Scientist: The target is a Knr4/Smi1-like domain-containing protein from Lachnospiraceae: MKLSLKTNAIKSFGKTVENDIKSLEKVLNIKFPNDYKDFLLKTNGGSIPNDNTNEIVLKNIEKIINIDILYGVNTDNSCFDIEYWTKKYIDDLFEKTVIIGDSLQNGFIVMICDGNNDGVYYYDDSYYFDESNDENNVYIISNNFTEFLDMIVKR

The starting design is a 74-residue minibinder: GLRRQIAETEARIAVLEAEFGELYPILMQFFMPQPYSGNATEKSIADYFRYKNVAGMFRYAKRRLRRLQIALAS

What does the site look like?

Colleague: Two binder helices cover a largely nonpolar patch, including target Ile69, Phe80, Trp85 and Leu104, bordered by acidic Asp92, Asp102 and Asp125. All structures and outcomes here are computed predictions about the interface, not measurements. Each design mutates the incumbent, the best binder so far.

Scientist: Binder Ile45 touches target Asn77 and Cys79, while binder Tyr51 rests on target Leu104 and hydrogen-bonds to its backbone. I'm curious whether isoleucine 45 to methionine plus tyrosine 51 to glutamate holds the target more firmly.

Colleague: No, less firmly, by prediction. No reliable pose emerges, and neither mutation can be blamed alone.

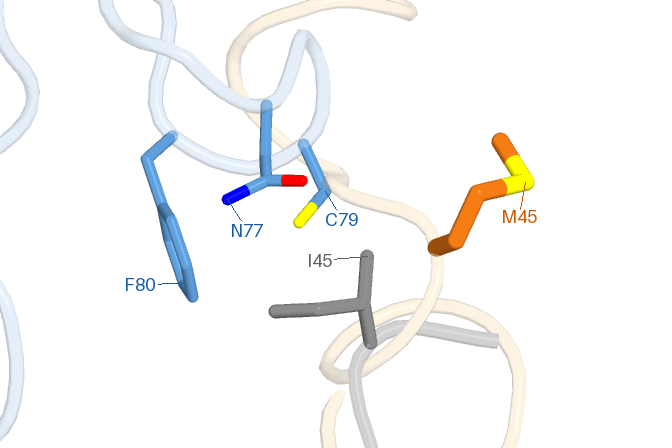
Isoleucine 45 to methionine, overlaid on the earlier pose, with the old side chain gray, the new orange, and target Asn77, Cys79 and Phe80 blue. In every panel, a dashed line is a polar contact in that particular model; a bond that most other predictions lack is treated as absent in the text.

Scientist: Binder Arg59 salt-bridges target Asp92, hydrogen-bonds to Asp125's backbone and touches Ser126. Does arginine 59 to leucine weaken the interaction?

Colleague: Yes, the predicted interaction weakens. The pose is uncertain, but leucine's side chain can make neither polar bond, which probably matters beside these acids.

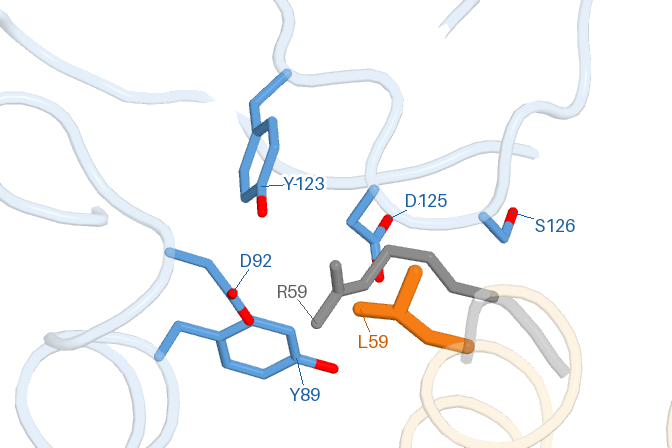
Arginine 59 to leucine, with target Asp92, Asp125 and Ser126.

Scientist: Binder Pro35, in the first helix, touches target Lys11. Does proline 35 to valine improve affinity?

Colleague: Yes, predicted affinity is far better, making this the incumbent. Valine meets target Phe13, Ser47 and Phe80. Binder Met32 gains target Asp68, Ile69 and Leu104, while binder Phe31 leaves Ser47 and Leu104. Valine likely suits the aromatic patch, and removing proline may let the helix settle differently.

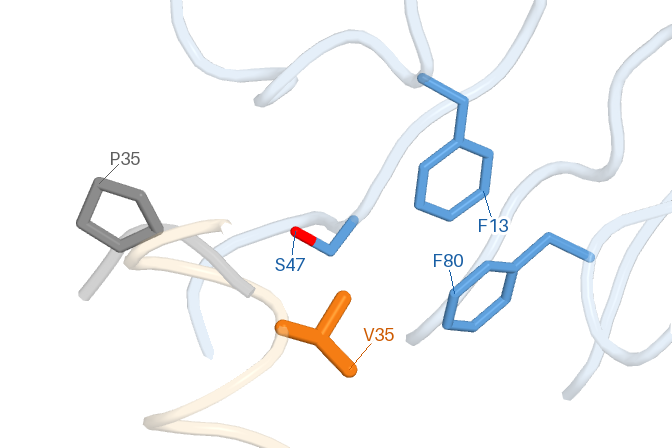
Proline 35 to valine, overlaid on the new pose, with target Phe13, Ser47 and Phe80.

Scientist: Binder Phe49, in the second helix, lies against target Cys79, Tyr84 and Trp85. Before I order phenylalanine 49 to leucine, does it hurt binding?

Colleague: No, it's predicted to be essentially neutral, so the incumbent stays. Leucine keeps target Cys79 and Trp85, apparently enough nonpolar contact.

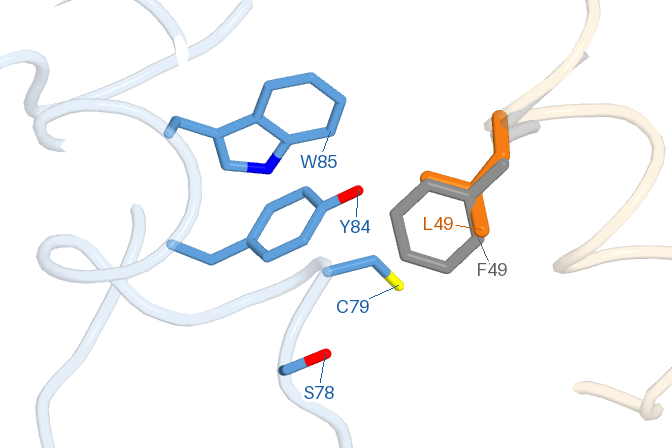
Phenylalanine 49 to leucine, with target Cys79, Tyr84 and Trp85.

Scientist: Binder Phe58 sits against target Ser126. Tell me whether phenylalanine 58 to asparagine binds better or worse.

Colleague: Far worse in the prediction, with no dependable pose. A small polar group may remove packing that supports the second helix.

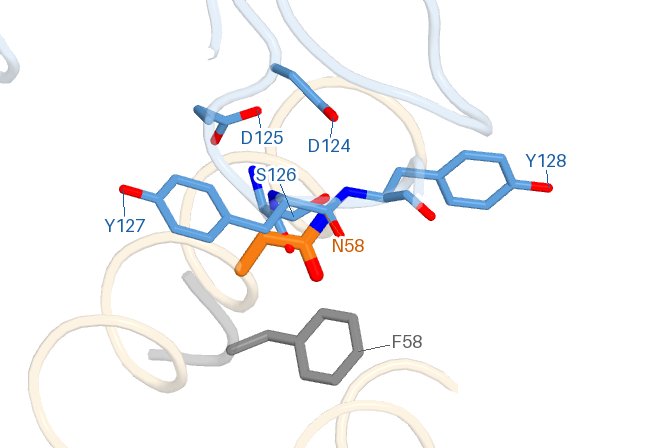
Phenylalanine 58 to asparagine, overlaid on the earlier pose, with target Asp125, Ser126 and Tyr127.

Scientist: Binder Tyr51 still touches target Leu104 and bonds to its backbone. Would tyrosine 51 to glutamine hold the target more firmly?

Colleague: No, far less firmly, as modelled. Without a trustworthy pose, I can only suggest that this incumbent depends on the ring's packing.

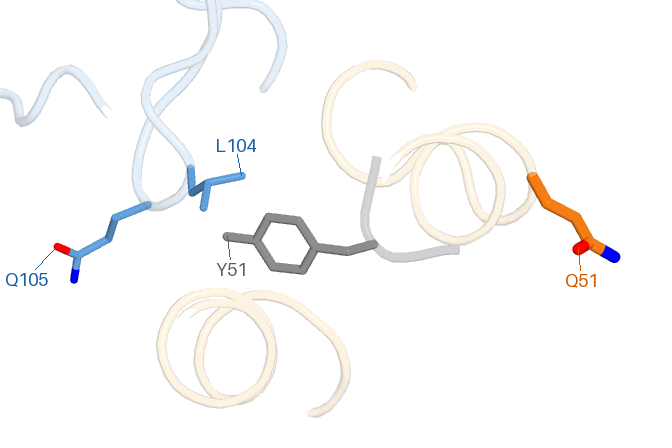
Tyrosine 51 to glutamine, overlaid on the earlier pose, with target Leu104 and Gln105.

Scientist: Binder Met32 contacts target Asp68, Ile69 and Leu104. Does methionine 32 to phenylalanine weaken the interaction?

Colleague: Yes, it weakens the computed interaction. The ring trades target Ile69 for Asn50, which binder Met28 stops touching. Flexible methionine probably fits where a rigid ring cannot.

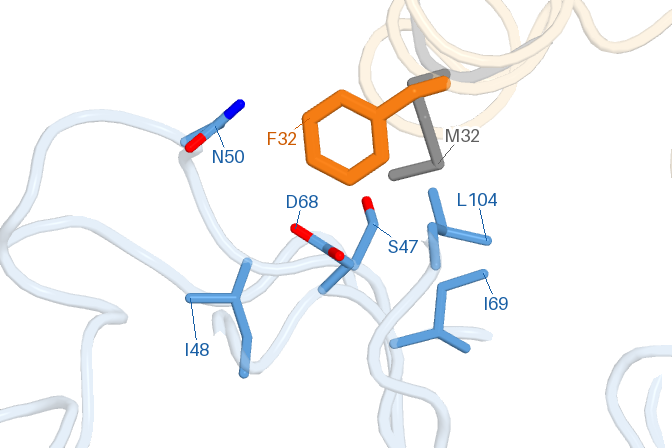
Methionine 32 to phenylalanine, with target Asn50, Asp68, Ile69 and Leu104.

Scientist: Binder Tyr36 leans on target Ser47 and Pro49. Does tyrosine 36 to glutamine give better affinity?

Colleague: No, predicted affinity is about equal, so tyrosine stays. Glutamine hydrogen-bonds to the backbone of target Ile48, perhaps offsetting the lost packing.

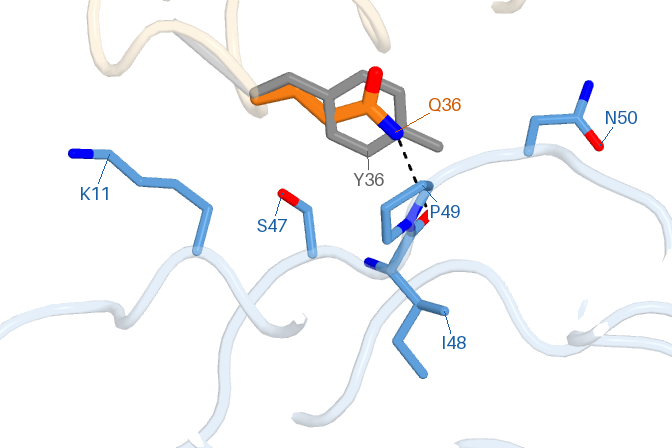
Tyrosine 36 to glutamine, with target Ser47, Ile48 and Pro49.

Scientist: Binder Phe31 covers target Ile69 and Phe80. Before phenylalanine 31 to aspartate goes on the order sheet, does it hurt?

Colleague: Yes, predicted binding suffers greatly. Aspartate finds no lasting contact. Although binder Tyr48 gains target Phe80, binder Tyr24, Met28 and Met32 all lose contacts. A charge likely suits this oily patch poorly.

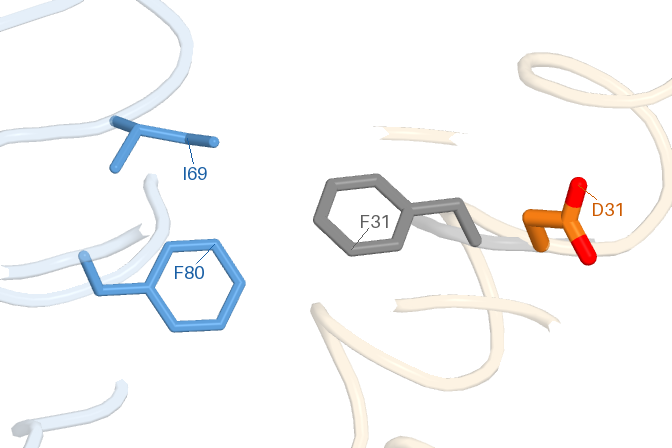
Phenylalanine 31 to aspartate, with target Ile69 and Phe80.

Scientist: Back to binder Phe58, against target Ser126. Does phenylalanine 58 to isoleucine bind better or worse?

Colleague: Better, by prediction, and it becomes the incumbent. Isoleucine keeps target Ser126, binder Leu27 gains target Leu104, and binder Arg63 hydrogen-bonds to target Tyr127. A smaller, still nonpolar side chain may seat the helices better.

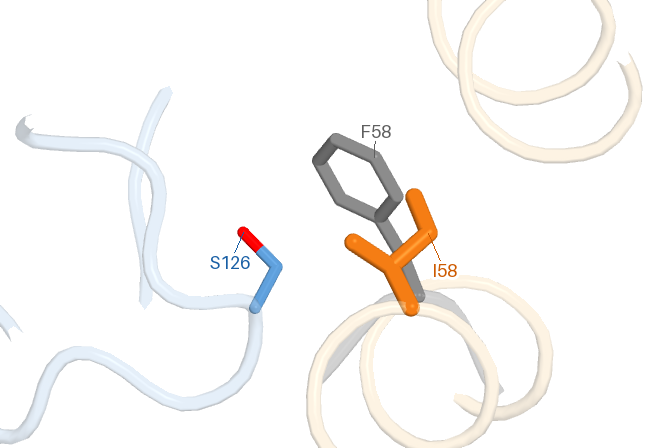
Phenylalanine 58 to isoleucine, with target Ser126.

Scientist: Binder Phe20 grazes target Gln105, Ser126 and Tyr128, while binder Phe49 contacts target Cys79, Tyr84 and Trp85. I'm curious whether phenylalanine 20 to leucine plus phenylalanine 49 to valine binds more firmly.

Colleague: No, just as firmly in the model, so neither is kept. Leucine has no stable target contact, valine only brushes target Cys79 and Tyr84, and binder Tyr48 loses target Trp85. Gains elsewhere may compensate, including a hydrogen bond from binder Tyr60 to target Asp92.

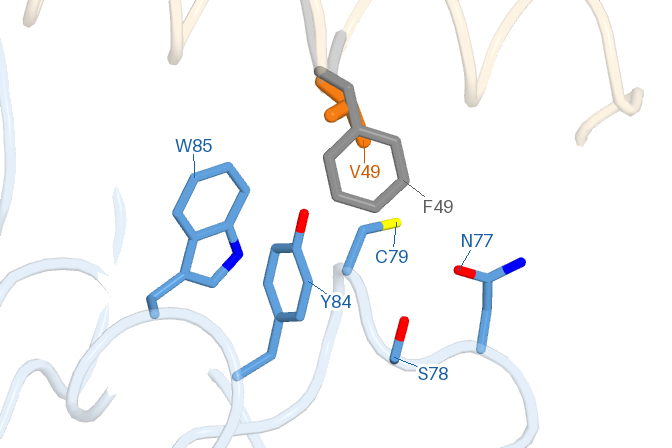
Phenylalanine 49 to valine, with target Cys79, Tyr84 and Trp85.

Scientist: In this incumbent, binder Tyr51 retains its packing and backbone bond with target Leu104. Does tyrosine 51 to glutamine weaken the interaction here?

Colleague: No, the predicted interaction is essentially unaffected, and tyrosine stays. Glutamine preserves the hydrogen bond, and binder Arg59 gains a salt bridge to target Asp125, though some packing elsewhere goes. Binder Ile58 is the only difference from the earlier attempt, so it seems to make the ring dispensable.

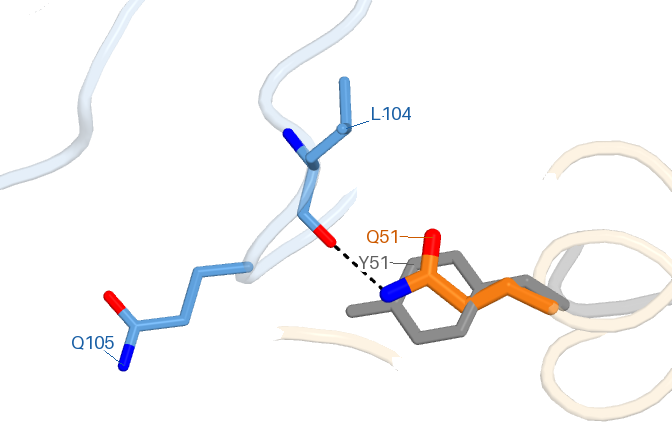
Tyrosine 51 to glutamine, with target Leu104 and Gln105.

Scientist: Binder Tyr36 touches target Ser47 and Pro49, while binder Arg63 hydrogen-bonds to target Tyr127 and salt-bridges Asp134. Does tyrosine 36 to alanine plus arginine 63 to glutamine improve affinity?

Colleague: Yes, expected affinity is better, and both carry forward. Alanine only skims target Lys11 and Ser47, while glutamine keeps Tyr127 but loses Asp134. These contacts don't explain the gain, and neither mutation earns the credit alone.

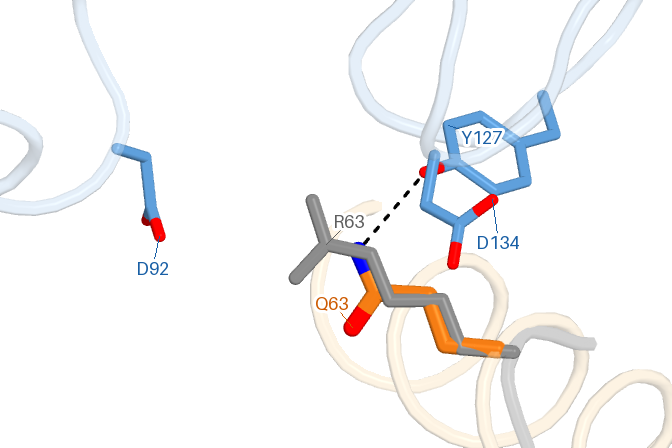
Arginine 63 to glutamine, with target Tyr127 and Asp134.

Scientist: Binder Arg59 bonds to target Asp92 and Asp125's backbone, lying along Asp125, Ser126 and Tyr127. Before I order arginine 59 to isoleucine, does it hurt binding?

Colleague: Yes, modelled binding suffers badly. Isoleucine keeps the packing but loses the salt bridge and hydrogen bond. Together with leucine's result, this suggests those polar bonds matter.

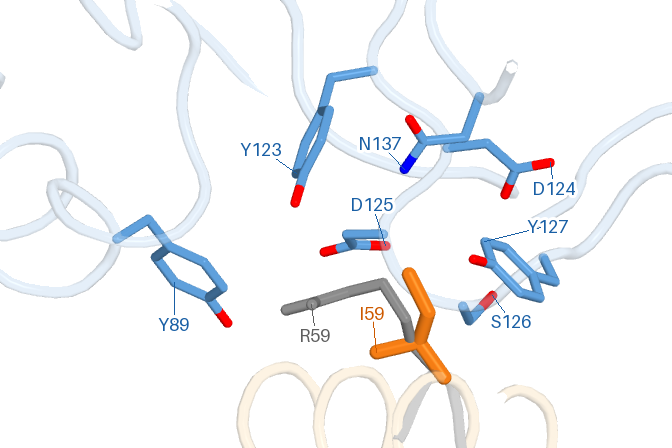
Arginine 59 to isoleucine, with target Asp125, Ser126 and Tyr127.

Scientist: Binder Tyr24 rests on target Leu104 and Gln105. Tell me whether tyrosine 24 to phenylalanine binds better or worse.

Colleague: Neither; predicted binding is about equal, and the incumbent stands. The ring keeps both partners, so the hydroxyl appears unnecessary.

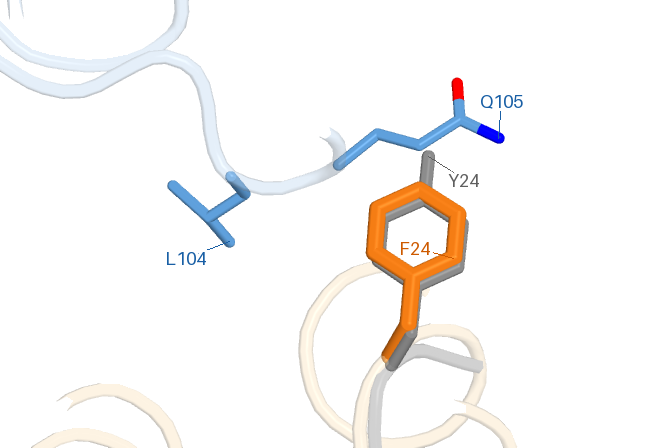
Tyrosine 24 to phenylalanine, with target Leu104 and Gln105.

Scientist: Binder Gln63 touches and hydrogen-bonds to target Tyr127. I wonder whether glutamine 63 to methionine holds the target more firmly.

Colleague: No, just as firmly, as computed, so glutamine remains. Methionine lies against target Tyr127 and Asp134, and binder Arg66 reaches target Glu135. Packing may replace the lost bond.

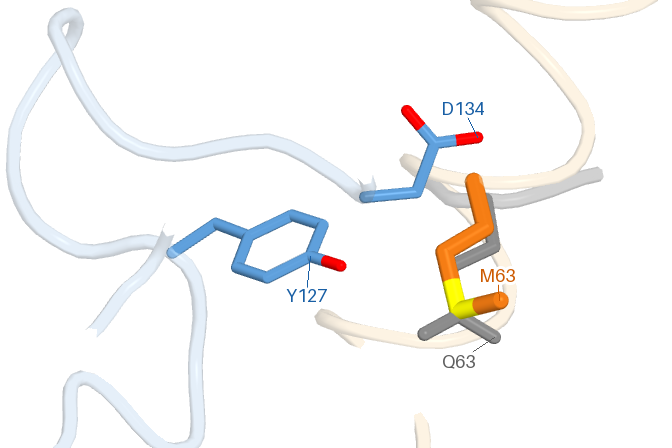
Glutamine 63 to methionine, with target Tyr127 and Asp134.

Scientist: Binder Ile58 contacts target Ser126. Does isoleucine 58 to lysine weaken the interaction?

Colleague: Yes, the predicted interaction weakens sharply. Lysine has no consistent target partner, and the binder shifts. Binder Leu27 and Met32 lose target Leu104, and Met32 also loses Ile69. As with asparagine, losing nonpolar support probably unsettles the helices.

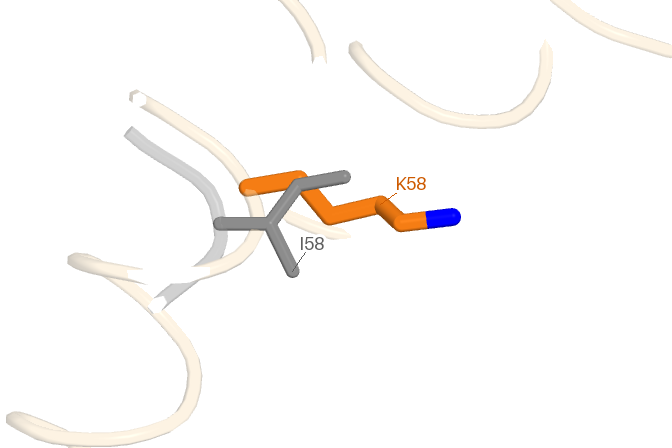
Isoleucine 58 to lysine, overlaid on the new pose, with no target residue close enough to draw.

Scientist: Which design is best overall?

Colleague: The one combining proline 35 to valine, tyrosine 36 to alanine, phenylalanine 58 to isoleucine and arginine 63 to glutamine. It has a confidently modelled interface and far better predicted binding than the start: GLRRQIAETEARIAVLEAEFGELYPILMQFFMPQVASGNATEKSIADYFRYKNVAGMIRYAKQRLRRLQIALAS

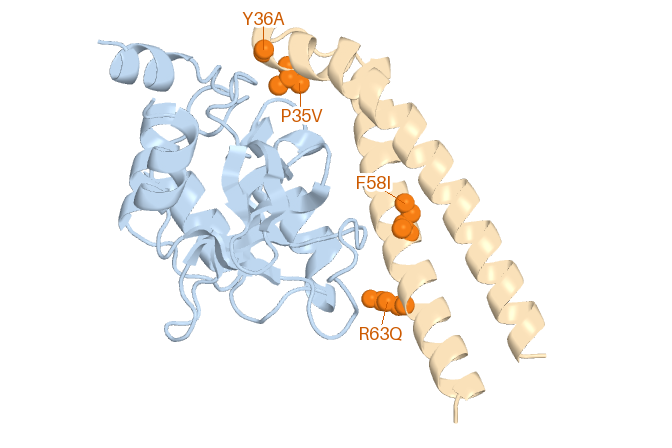
The final complex, with the target pale blue, the binder pale orange and the mutated side chains as orange spheres.

Scientist: What does this target want from a binder?

Colleague: On the first helix, the predictions favor nonpolar Phe31, flexible Met32 and compact Val35 over target Phe13, Ile69, Phe80 and Leu104. On the second, they favor nonpolar Ile58 beside target Ser126 and positively charged Arg59 facing target Asp92 and Asp125. Binder Tyr48 and Lys52 both bond to target Asp102, though no mutation tests them.

Binder positions 24, 36, 49 and 63 tolerate some variation, while tolerance at 51 depends on the residue at 58. The predictions disfavor aspartate at 31, phenylalanine at 32, proline at 35, polar or charged side chains at 58, and nonpolar replacements at 59.